# Antibody loops against an acidic helix of a Barstar family protein

The target was a Barstar family protein from Sphingomonadaceae. Its chosen site set a mixed chemical problem: a helix lined with acidic side chains lay beside a loop offering a tryptophan and other nonpolar surface. A binder needed positive charge for the first and nonpolar contact for the second, without placing either wrongly. Structures and binding effects alike are computational inferences here, not observations.

Target sequence: MRTIELDASNWRSFPDFYEALLAGLGAPDWHGRNLDALIDSMVYGGINTIERPFRIQVIGVATAGKDAVDELRNAIVALVEEGAECVISGDCASIEIGPAGKAD

Starting antibody, heavy-chain then light-chain variable domain: VH: QVQLVQSGAEVKKPGSSVKVSCKASGGTSRRLAISWVRQAPGQGLEWMGGIIIRSGTANYAQKFQGRVTITADESTSTAYMELSSLRSEDTAVYYCARRLRPYFRFLDIWGQGTMVTVSS VL: DIQMTQSPSTLSASVGDRVTITCRASRDIKMALAWYQQKPGKAPKLLIYLASNLQSGVPSRFSGSGSGTEFTLTISSLQPDDFATYYCQQGYGNSPLTFGGGTKVEIK

Modelled complex:
């Protein structure tokens, strides 16, 4: 499983979250910076260079700006609803998107 | 396999209303959304509106705002489209279609269509 | 609303021909373009999504290309099953869904 590590320690606002995550996923320049666009690319695929299955590991969360951490939490809630396995605890977060489902 | 099954054909008089149902069966997503698209005889496709089944949130094409009501019953995975104040130009096949992706909205599965004929 | 202009409106072709259908959007829709096939009396069938992605079960002779405002559907070698009407459709952002006017592919 591909693992992409992001360092959140210098994130100040939610655009910093999107910039880091989208760069890690190899997203195209036109990728939307919103939760619906993340679900499209991370769960349904066909958009980013990185395709499921993959894991995002985020470190330095404890020192990140509140606005950025709030958006990370919003993304986790949305992705868990889509079947992702996510954890946020202390200074770390992880998002795991397993293999594509057989039927849905 | 996901399937969309629509209610049967209807013959209506001008000024009346029609309500078409669309039941999704098989595996369904939490983000299941149903769009309604109509096609007059010999004409192209026209989007009327859609609904997210779980939330009941509907949106409408401006042309139909005020005449169309789209509703859903999550417990039966069924969407409904009601068109009021029917006119002869509303004679068309009415399709429901599934939208699964929340941002890039494409209609991957279509119902069989419901013919609605409006005549005096 | 984003207007979709599709050409040609009618196309006559023979089995084995390479067929090209074009679609133009009134503004930049990135890759948010789908192609549908419709046969008489039948519902439309999704062929291509995100401009170039082939839907599962669609023959590989179908391909899509383009981005921004100009898009193309190509059938590399027309088969008898391919005589139908084809529609493009944009699904960009939160805009109302809009379709091209259609292209009827007829036997020559």
């Amino acid at each position: 499983m591909r693992t992409i590590e992001l360092d959140a320690s210098n994130w100040r606002s939610f655009p910093d979250f999107y910039e880091a995550l989208l760069a890690g996923l190899g997203a195209p320049d036109w990728h939307g910076r919103n939760l619906d666009a993340l679900i499209d690319s991370m769960v349904y695929g066909g958009i980013n260079t990185i395709e499921r299955p993959f894991r995002i590991q985020v470190i330095g969360v404890a020192t990140a700006g509140k606005d950025a951490v709030d958006e990370l939490r919003n993304a986790i809630v949305a992705l868990v609803e889509e079947g992702a396995e996510c954890v946020i605890s202390g200074d770390c977060a992880s998002i795991e998107i397993g293999p594509a489902g057989k039927a849905d | 396999q996901v399937q969309l099954v629509q209610s049967g054909a209807e013959v209506k008089k001008p000024g009346s209303s029609v309500k078409v149902s669309c039941k999704a069966s098989g595996g369904t997503s939490r983000r299941l959304a149903i769009s309604w698209v109509r096609q007059a005889p010999g004409q192209g496709l026209e989007w009327m509106g859609g609904i997210i089944i779980r939330s009941g949130t509907a949106n409408y094409a401006q042309k139909f705002q005020g005449r169309v009501t789209i509703t859903a019953d999550e417990s039966t995975s069924t969407a409904y489209m009601e068109l009021s104040s029917l006119r002869s130009e509303d004679t068309a096949v009415y399709y429901c279609a599934r939208r699964l992706r929340p941002y890039f909205r494409f209609l991957d599965i279509w119902g069989q269509g419901t013919m609605v004929t409006v005549s005096s | 609303d984003i207007q979709m202009t599709q050409s040609p409106s009618t196309l006559s072709a023979s089995v084995g021909d390479r067929v090209t259908i074009t679609c133009r959007a009134s503004r930049d829709i990135k890759m948010a373009l789908a192609w549908y096939q419709q046969k008489p009396g039948k519902a439309p069938k999704l062929l291509i999504y995100l401009a170039s992605n082939l839907q599962s079960g669609v023959p590989s002779r179908f391909s899509g290309s383009g981005s921004g405002t100009e898009f193309t559907l190509t059938i590399s070698s027309l088969q008898p099953d391919d005589f139908a009407t084809y529609y493009c459709q944009q699904g960009y952002g939160n805009s109302p869904l809009t379709f091209g006017g259609g292209t009827k592919v007829e036997i020559k």

Residues were numbered sequentially along each chain. In the starting model, heavy-chain CDR-H3 did most of the work. R101 paired its charge with the target's D40, P102 and Y103 lay along the helix from D36, and F104 reached W30 and I47. At the edges, heavy-chain R31 paired with the target's E82, while light-chain K30 and M31 touched W30 and L50 touched I47.

## Heavy-chain CDR-H3 and its light-chain neighbors

There was reason to expect that heavy-chain P102F + Y103N + light-chain M31K made predicted binding weaker, so the current lead stayed the starting design. F102 kept contact with the target's D36 and D40 but lost I39 and Y44. N103 gained side-chain hydrogen bonds to D40 and to the backbone of G32 and A37. Light-chain K31 lost W30, although neighboring K30 now paired with D29. With gains and losses mixed, the contacts did not explain the drop.

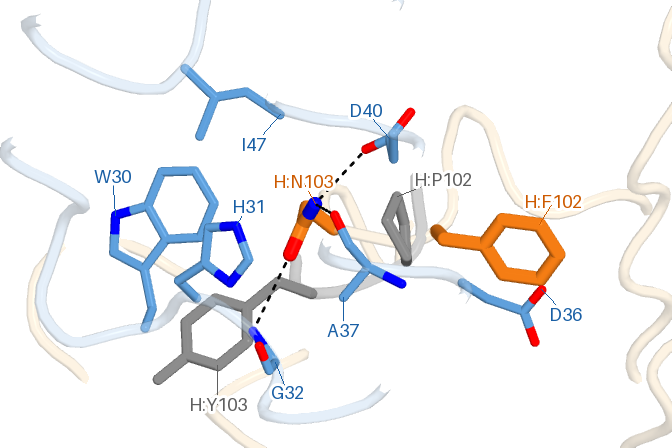
Close-up of heavy-chain Y103N and P102F near target W30, G32, D36, A37 and D40, with the old binder laid onto the new pose: old side chains gray, new ones orange, target residues blue. Throughout, dashed lines are the polar contacts of just the one model drawn; only those that persist from model to model count as bonds in the text.

It seemed that heavy-chain P102F + light-chain G93N, placed in the current lead, was strongly unfavorable to predicted binding, and the lead was kept. P102 had rested against D36, I39, D40 and Y44 of the target; light-chain G93 had made no steady contact. The mutant's model settled on no reliable arrangement, so its contacts could not be read. A bulky ring may have suited the proline's place poorly, but G93N could equally have contributed.

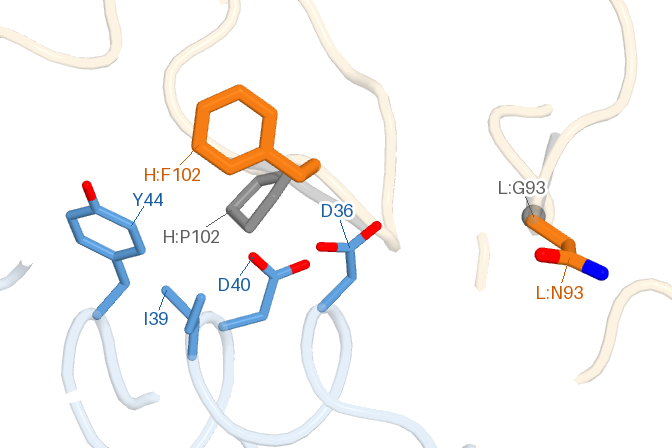
Close-up of heavy-chain P102F and light-chain G93N, with target D36, I39, D40 and Y44.

Heavy-chain P102F + Y103N + light-chain A32P was evaluated for its effect on binding to the target, and the predicted call was neutral; the lead did not change. F102 and N103 made the same contacts as in the first mutant. This time light-chain P32 touched the target's W30, which A32 had not steadily done, and heavy-chain R30 paired with E82. These gains may have offset the lost contacts of L100 and R101 with Y44, though no single substitution could be credited.

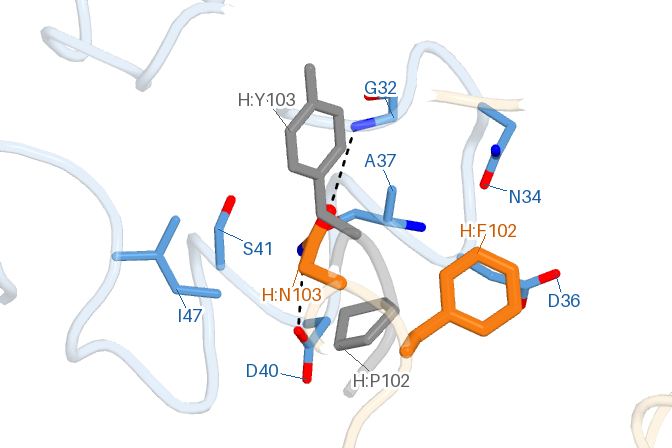
Close-up of heavy-chain Y103N and P102F near target G32, N34, D36, A37 and D40, with the old binder laid onto the new pose.

There was reason to expect that heavy-chain L100N + Y103D made predicted binding much weaker, and the mutant was not carried forward. L100 had given the target's Y44 a nonpolar partner, and Y103 had lain against D36, A37 and D40. No dependable model of the new contacts emerged. A plausible inference is that D103 brought negative charge to a helix already rich in it; the share due to L100N stayed unknown.

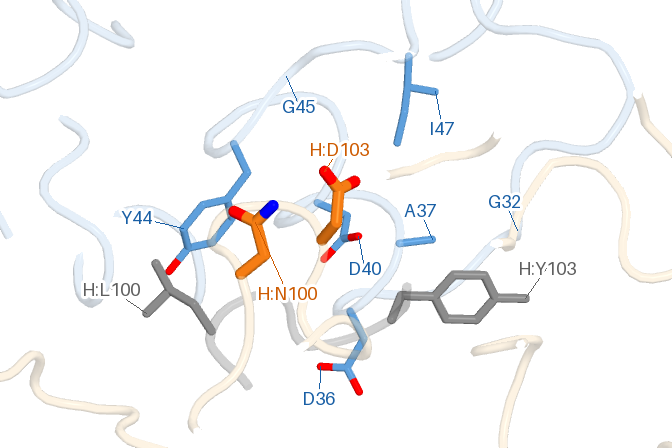
Close-up of heavy-chain Y103D and L100N near target D36, A37, D40 and Y44, with the variant laid onto the earlier design's pose.

It seemed that heavy-chain R101N + Y103N + light-chain M31K, placed in the current lead, was strongly unfavorable to predicted binding, so the lead stood. R101 had formed a salt bridge with the target's D40, and its side chain had also hydrogen-bonded to the backbone of D40 and G45. Asparagine is polar but uncharged, so it could not replace that charge pairing. This was the likeliest reason on chemical grounds, but the model gave no trustworthy new contacts to confirm it.

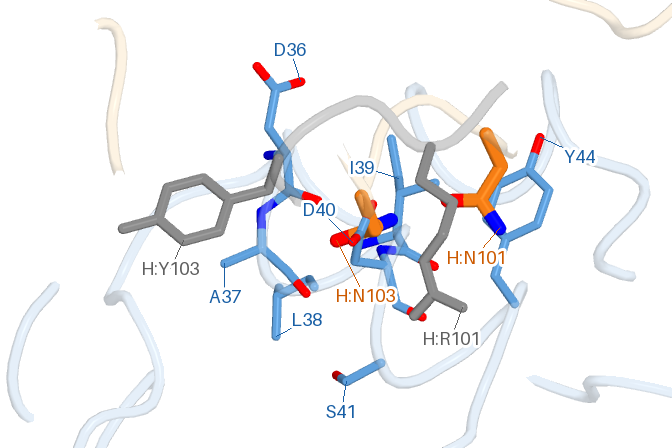
Close-up of heavy-chain Y103N and R101N near target D36, A37, D40 and Y44, with the variant laid onto the earlier design's pose.

Heavy-chain R101N + F104Y was evaluated for its effect on binding to the target, and the predicted call was strongly unfavorable; the lead remained in place. The first substitution again removed the positive partner of D40. The second added a hydroxyl to a ring that had rested against the target's W30 and I47. Either could have hurt, and the mutant's placement was too uncertain to separate them.

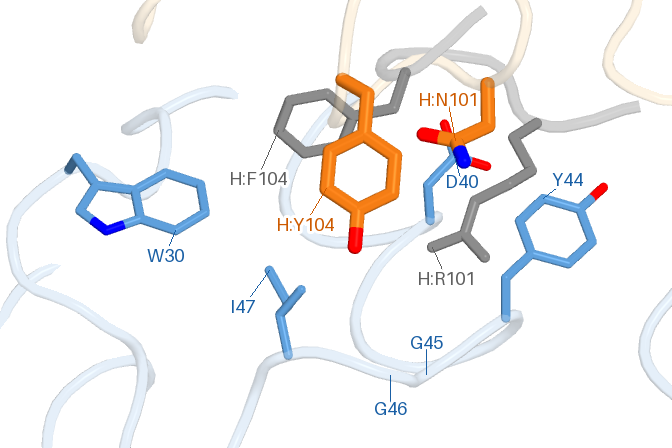
Close-up of heavy-chain F104Y and R101N, with target W30, D40, Y44, G45 and I47.

There was reason to expect that heavy-chain R101N + Y103N + light-chain G93N made predicted binding much weaker, leaving the lead as before. Light-chain G93 had no steady target contact to lose. R101 did, and the loss of its charge beside D40 offered the simplest inference. The new side chains could not be placed with any assurance, so G93N was not cleared of blame.

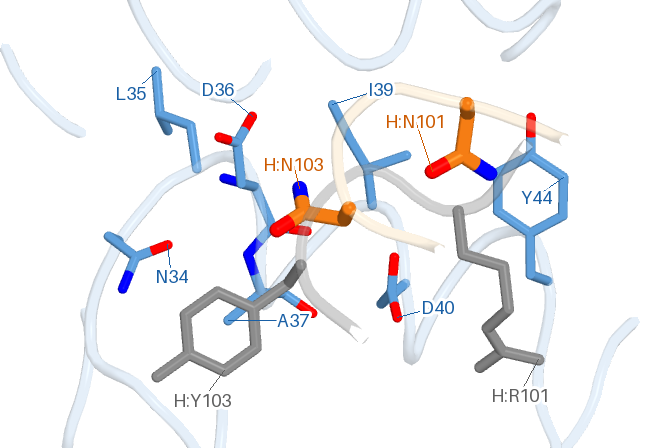
Close-up of heavy-chain Y103N and R101N near target N34, D36, A37, D40 and Y44, with the variant laid onto the earlier design's pose.

It seemed that heavy-chain R101Y + Y103L, placed in the current lead, was strongly unfavorable to predicted binding, and the lead was retained. Y101 offered an aromatic ring where the target's D40 had met a positive charge. L103 replaced a tyrosine beside D36, A37 and D40 with a purely nonpolar side chain. Both changes matched the acidic helix less well on paper, although the model yielded no clear contacts for either.

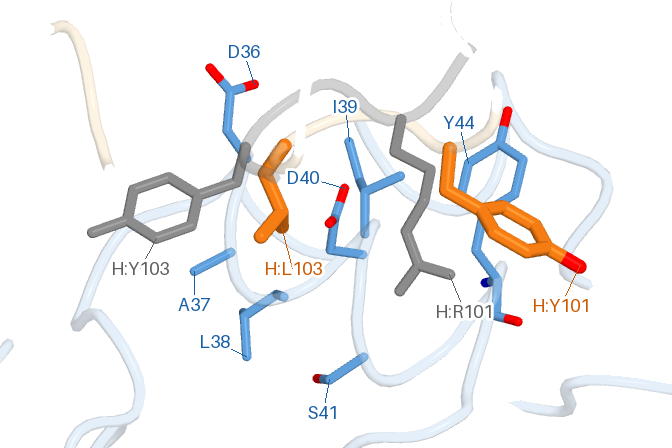
Close-up of heavy-chain Y103L and R101Y near target D36, A37, D40 and Y44, with the variant laid onto the earlier design's pose.

Heavy-chain L100A + P102F was evaluated for its effect on binding to the target, and the predicted call was strongly unfavorable; the lead was unchanged. Alanine had less nonpolar surface than leucine to offer the target's Y44, while F102 again put a large ring in place of proline. Here R101 was intact, so its loss was not the only route to a poor prediction. The binding arrangement was left unresolved, and with it the share of each substitution.

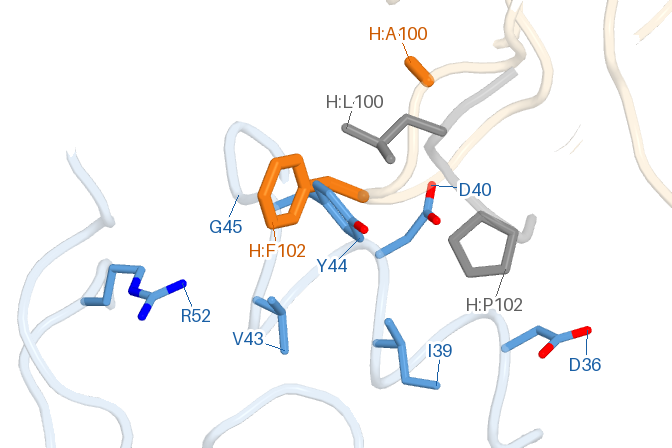
Close-up of heavy-chain P102F and L100A near target D36, I39, D40 and Y44, with the variant laid onto the earlier design's pose.

There was reason to expect that heavy-chain R101N + P102F + Y103N made predicted binding much weaker, so the starting design still led. P102F + Y103N had appeared twice with R101 present, and neither of those mutants had fallen so far. That comparison pointed toward the missing charge opposite the target's D40. It was not a clean test, because the light-chain substitutions had differed too, and the new interface could not be modeled reliably.

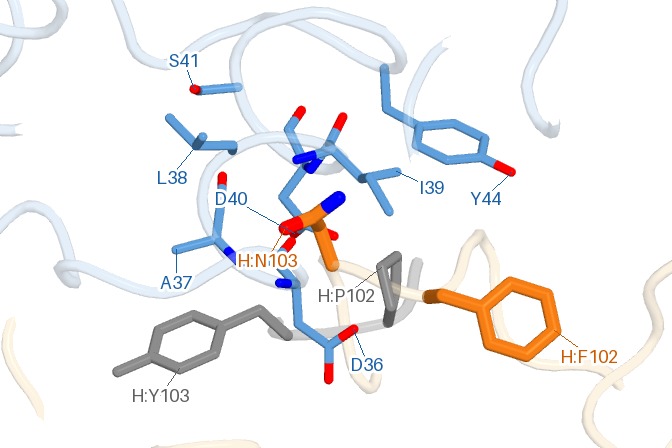
Close-up of heavy-chain Y103N and P102F near target D36, I39, D40 and Y44, with the variant laid onto the earlier design's pose.

## Heavy-chain CDR-H1 and the end of CDR-H3

It seemed that heavy-chain T28S + R30K + F104Y, placed in the current lead, was strongly unfavorable to predicted binding, and nothing was carried forward. T28 had made only marginal contact with the target's D104. R30 had hydrogen-bonded to the backbone of E81; lysine kept its positive charge but not its shape. F104 had covered W30 and I47, where an added hydroxyl may have been unwelcome. No firm contacts were available to show which change mattered.

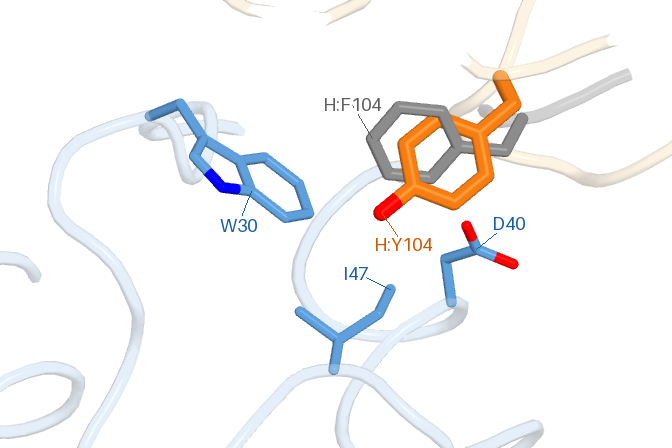
Close-up of heavy-chain F104Y, with target W30, D40 and I47.

## CDR-H3, CDR-H2 and the light-chain loops

Heavy-chain Y103N + light-chain M31K + N94D was evaluated for its effect on binding to the target, and the predicted call was favorable; this mutant became the current lead. N103 hydrogen-bonded through its side chain to D40 and to the backbone of G32 and A37. Light-chain D94, where N94 had made no steady contact, now bonded to N34 and the backbone of R33. K31 touched nothing steadily, and the heavy-chain contacts with Y44 were lost. The new polar contacts plausibly outweighed those losses, but the trio was not separated.

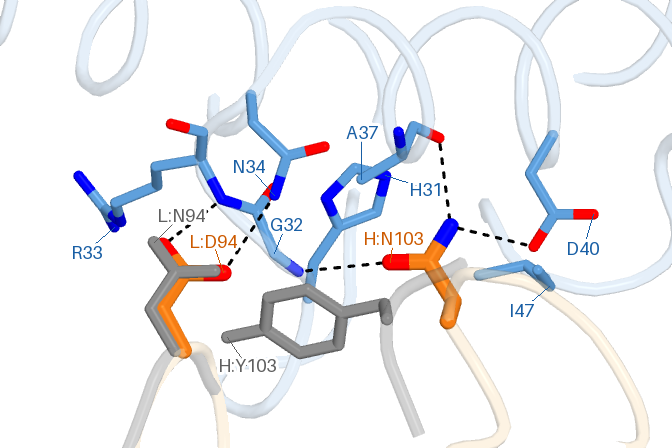
Close-up of heavy-chain Y103N and light-chain N94D near target G32, R33, N34, A37 and D40, with the old binder laid onto the new pose.

There was reason to expect that heavy-chain I52F + P102G + F104N made predicted binding much weaker than in the new lead, which was kept. F52 still touched the target's D36, as I52 had. G102 gave up side-chain contact with D36 and D40, keeping only a backbone hydrogen bond to D40. N104 lost W30 and I47, and R101 lost its hydrogen bonds to the backbone of D40 and G45. Replacing a nonpolar ring with a small polar side chain at 104 was a likely contributor, not a proven one.

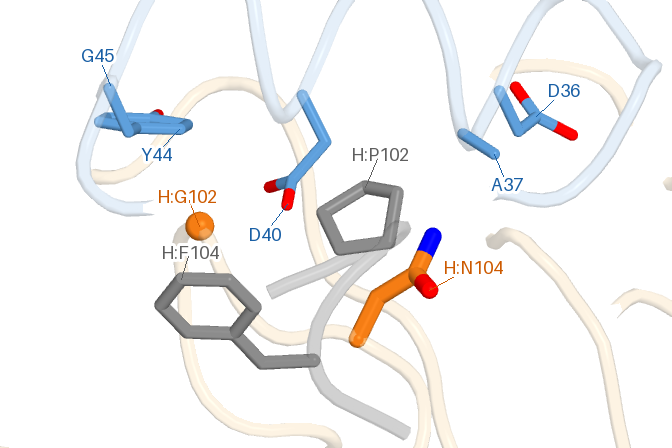
Close-up of heavy-chain P102G and F104N near target D36, A37, D40, Y44 and G45, with the old binder laid onto the new pose.

It seemed that heavy-chain R99V + light-chain A32P, placed in the current lead, was favorable to predicted binding, and the pair was carried forward. Heavy-chain position 99 had no steady target contact before or after, so the contacts could not explain any effect there. Light-chain P32 settled against the target's W30, which A32 had only grazed. Nearby, K30 also reached W30, and Y92 gained a hydrogen bond to D29. Added nonpolar contact at W30 was a reasonable inference for the gain, though R99V came with it.

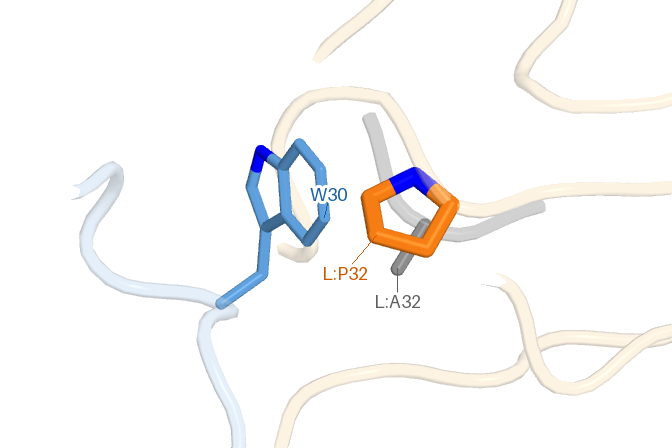
Close-up of light-chain A32P, with target W30.

Heavy-chain P102Y + light-chain L50E was evaluated for its effect on binding to the target, and the predicted call was strongly unfavorable; the lead held. P102 had lain against D36 and D40, and light-chain L50 against W30. E50 exchanged a nonpolar side chain for a negative one on a target surface rich in acids, a poor match in principle. Y102 also placed another large ring at the proline's position. The model did not fix either new side chain well enough to divide the cost.

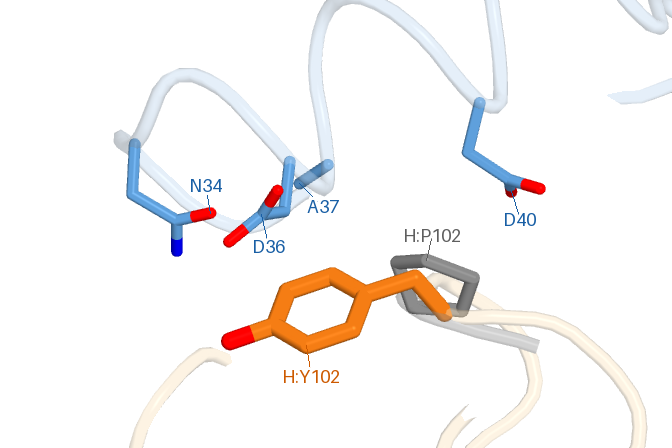
Close-up of heavy-chain P102Y, with target N34, D36, A37 and D40.

There was reason to expect that heavy-chain N103D + light-chain Y92V + G93K made predicted binding much weaker, and the lead was not replaced. D103 lost the hydrogen bonds of N103 and put like charge close to the target's D40. V92 lost D29 and W30. K93 did gain a salt bridge with D36 and a hydrogen bond to N34, yet the mutant still fared badly. Repulsion at D40 was a likely part of the cost, alongside the lost Y92 contacts.

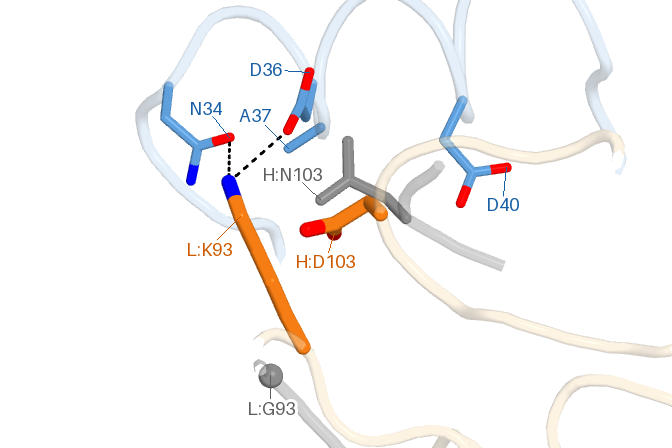
Close-up of heavy-chain N103D and light-chain G93K near target N34, D36, A37 and D40, with the old binder laid onto the new pose.

## The final lead

The best design carried heavy-chain R99V + Y103N and light-chain M31K + A32P + N94D. Its predicted binding was far better than that of the starting antibody, and its interface was modeled with confidence.

Final antibody, heavy-chain then light-chain variable domain: VH: QVQLVQSGAEVKKPGSSVKVSCKASGGTSRRLAISWVRQAPGQGLEWMGGIIIRSGTANYAQKFQGRVTITADESTSTAYMELSSLRSEDTAVYYCARVLRPNFRFLDIWGQGTMVTVSS VL: DIQMTQSPSTLSASVGDRVTITCRASRDIKKPLAWYQQKPGKAPKLLIYLASNLQSGVPSRFSGSGSGTEFTLTISSLQPDDFATYYCQQGYGDSPLTFGGGTKVEIK

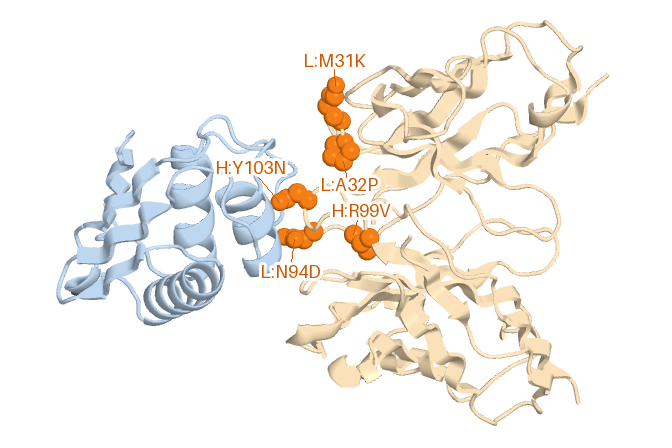
The whole final complex, with the target pale blue, the binder pale orange and the side chains that differ from the start shown as orange spheres.

## What this target wants from a binder

The predictions favor a positive side chain at heavy-chain 101, facing the target's D40. Every mutant that lost R101 fared far worse, though always with other substitutions alongside. Heavy-chain R31, paired with E82, serves the same acidic surface and was never varied.

At heavy-chain 103, they favor a neutral polar side chain such as asparagine, able to hydrogen-bond to D40 and to the backbone of G32 and A37. Its benefit depended on its companions, since N103 also appeared in poor mutants. Aspartate there is best avoided: both mutants carrying it fared far worse.

Proline is the safer choice at heavy-chain 102. Phenylalanine, tyrosine and glycine never improved a design, although none was tried alone. Phenylalanine is likewise favored at 104, against W30 and I47; tyrosine and asparagine appeared only in much weaker mutants.

On the light chain, the predictions favor nonpolar side chains at 32 and 50 near W30, K30 and Y92 near D29 and W30, and aspartate at 94 beside R33 and N34. That last acid shows that negative charge can suit the loop even where it looks wrong against the helix. In short, the favored binder sets positive charge and neutral polar groups against the acids, covers W30 with nonpolar surface, and keeps its own acids away from D40.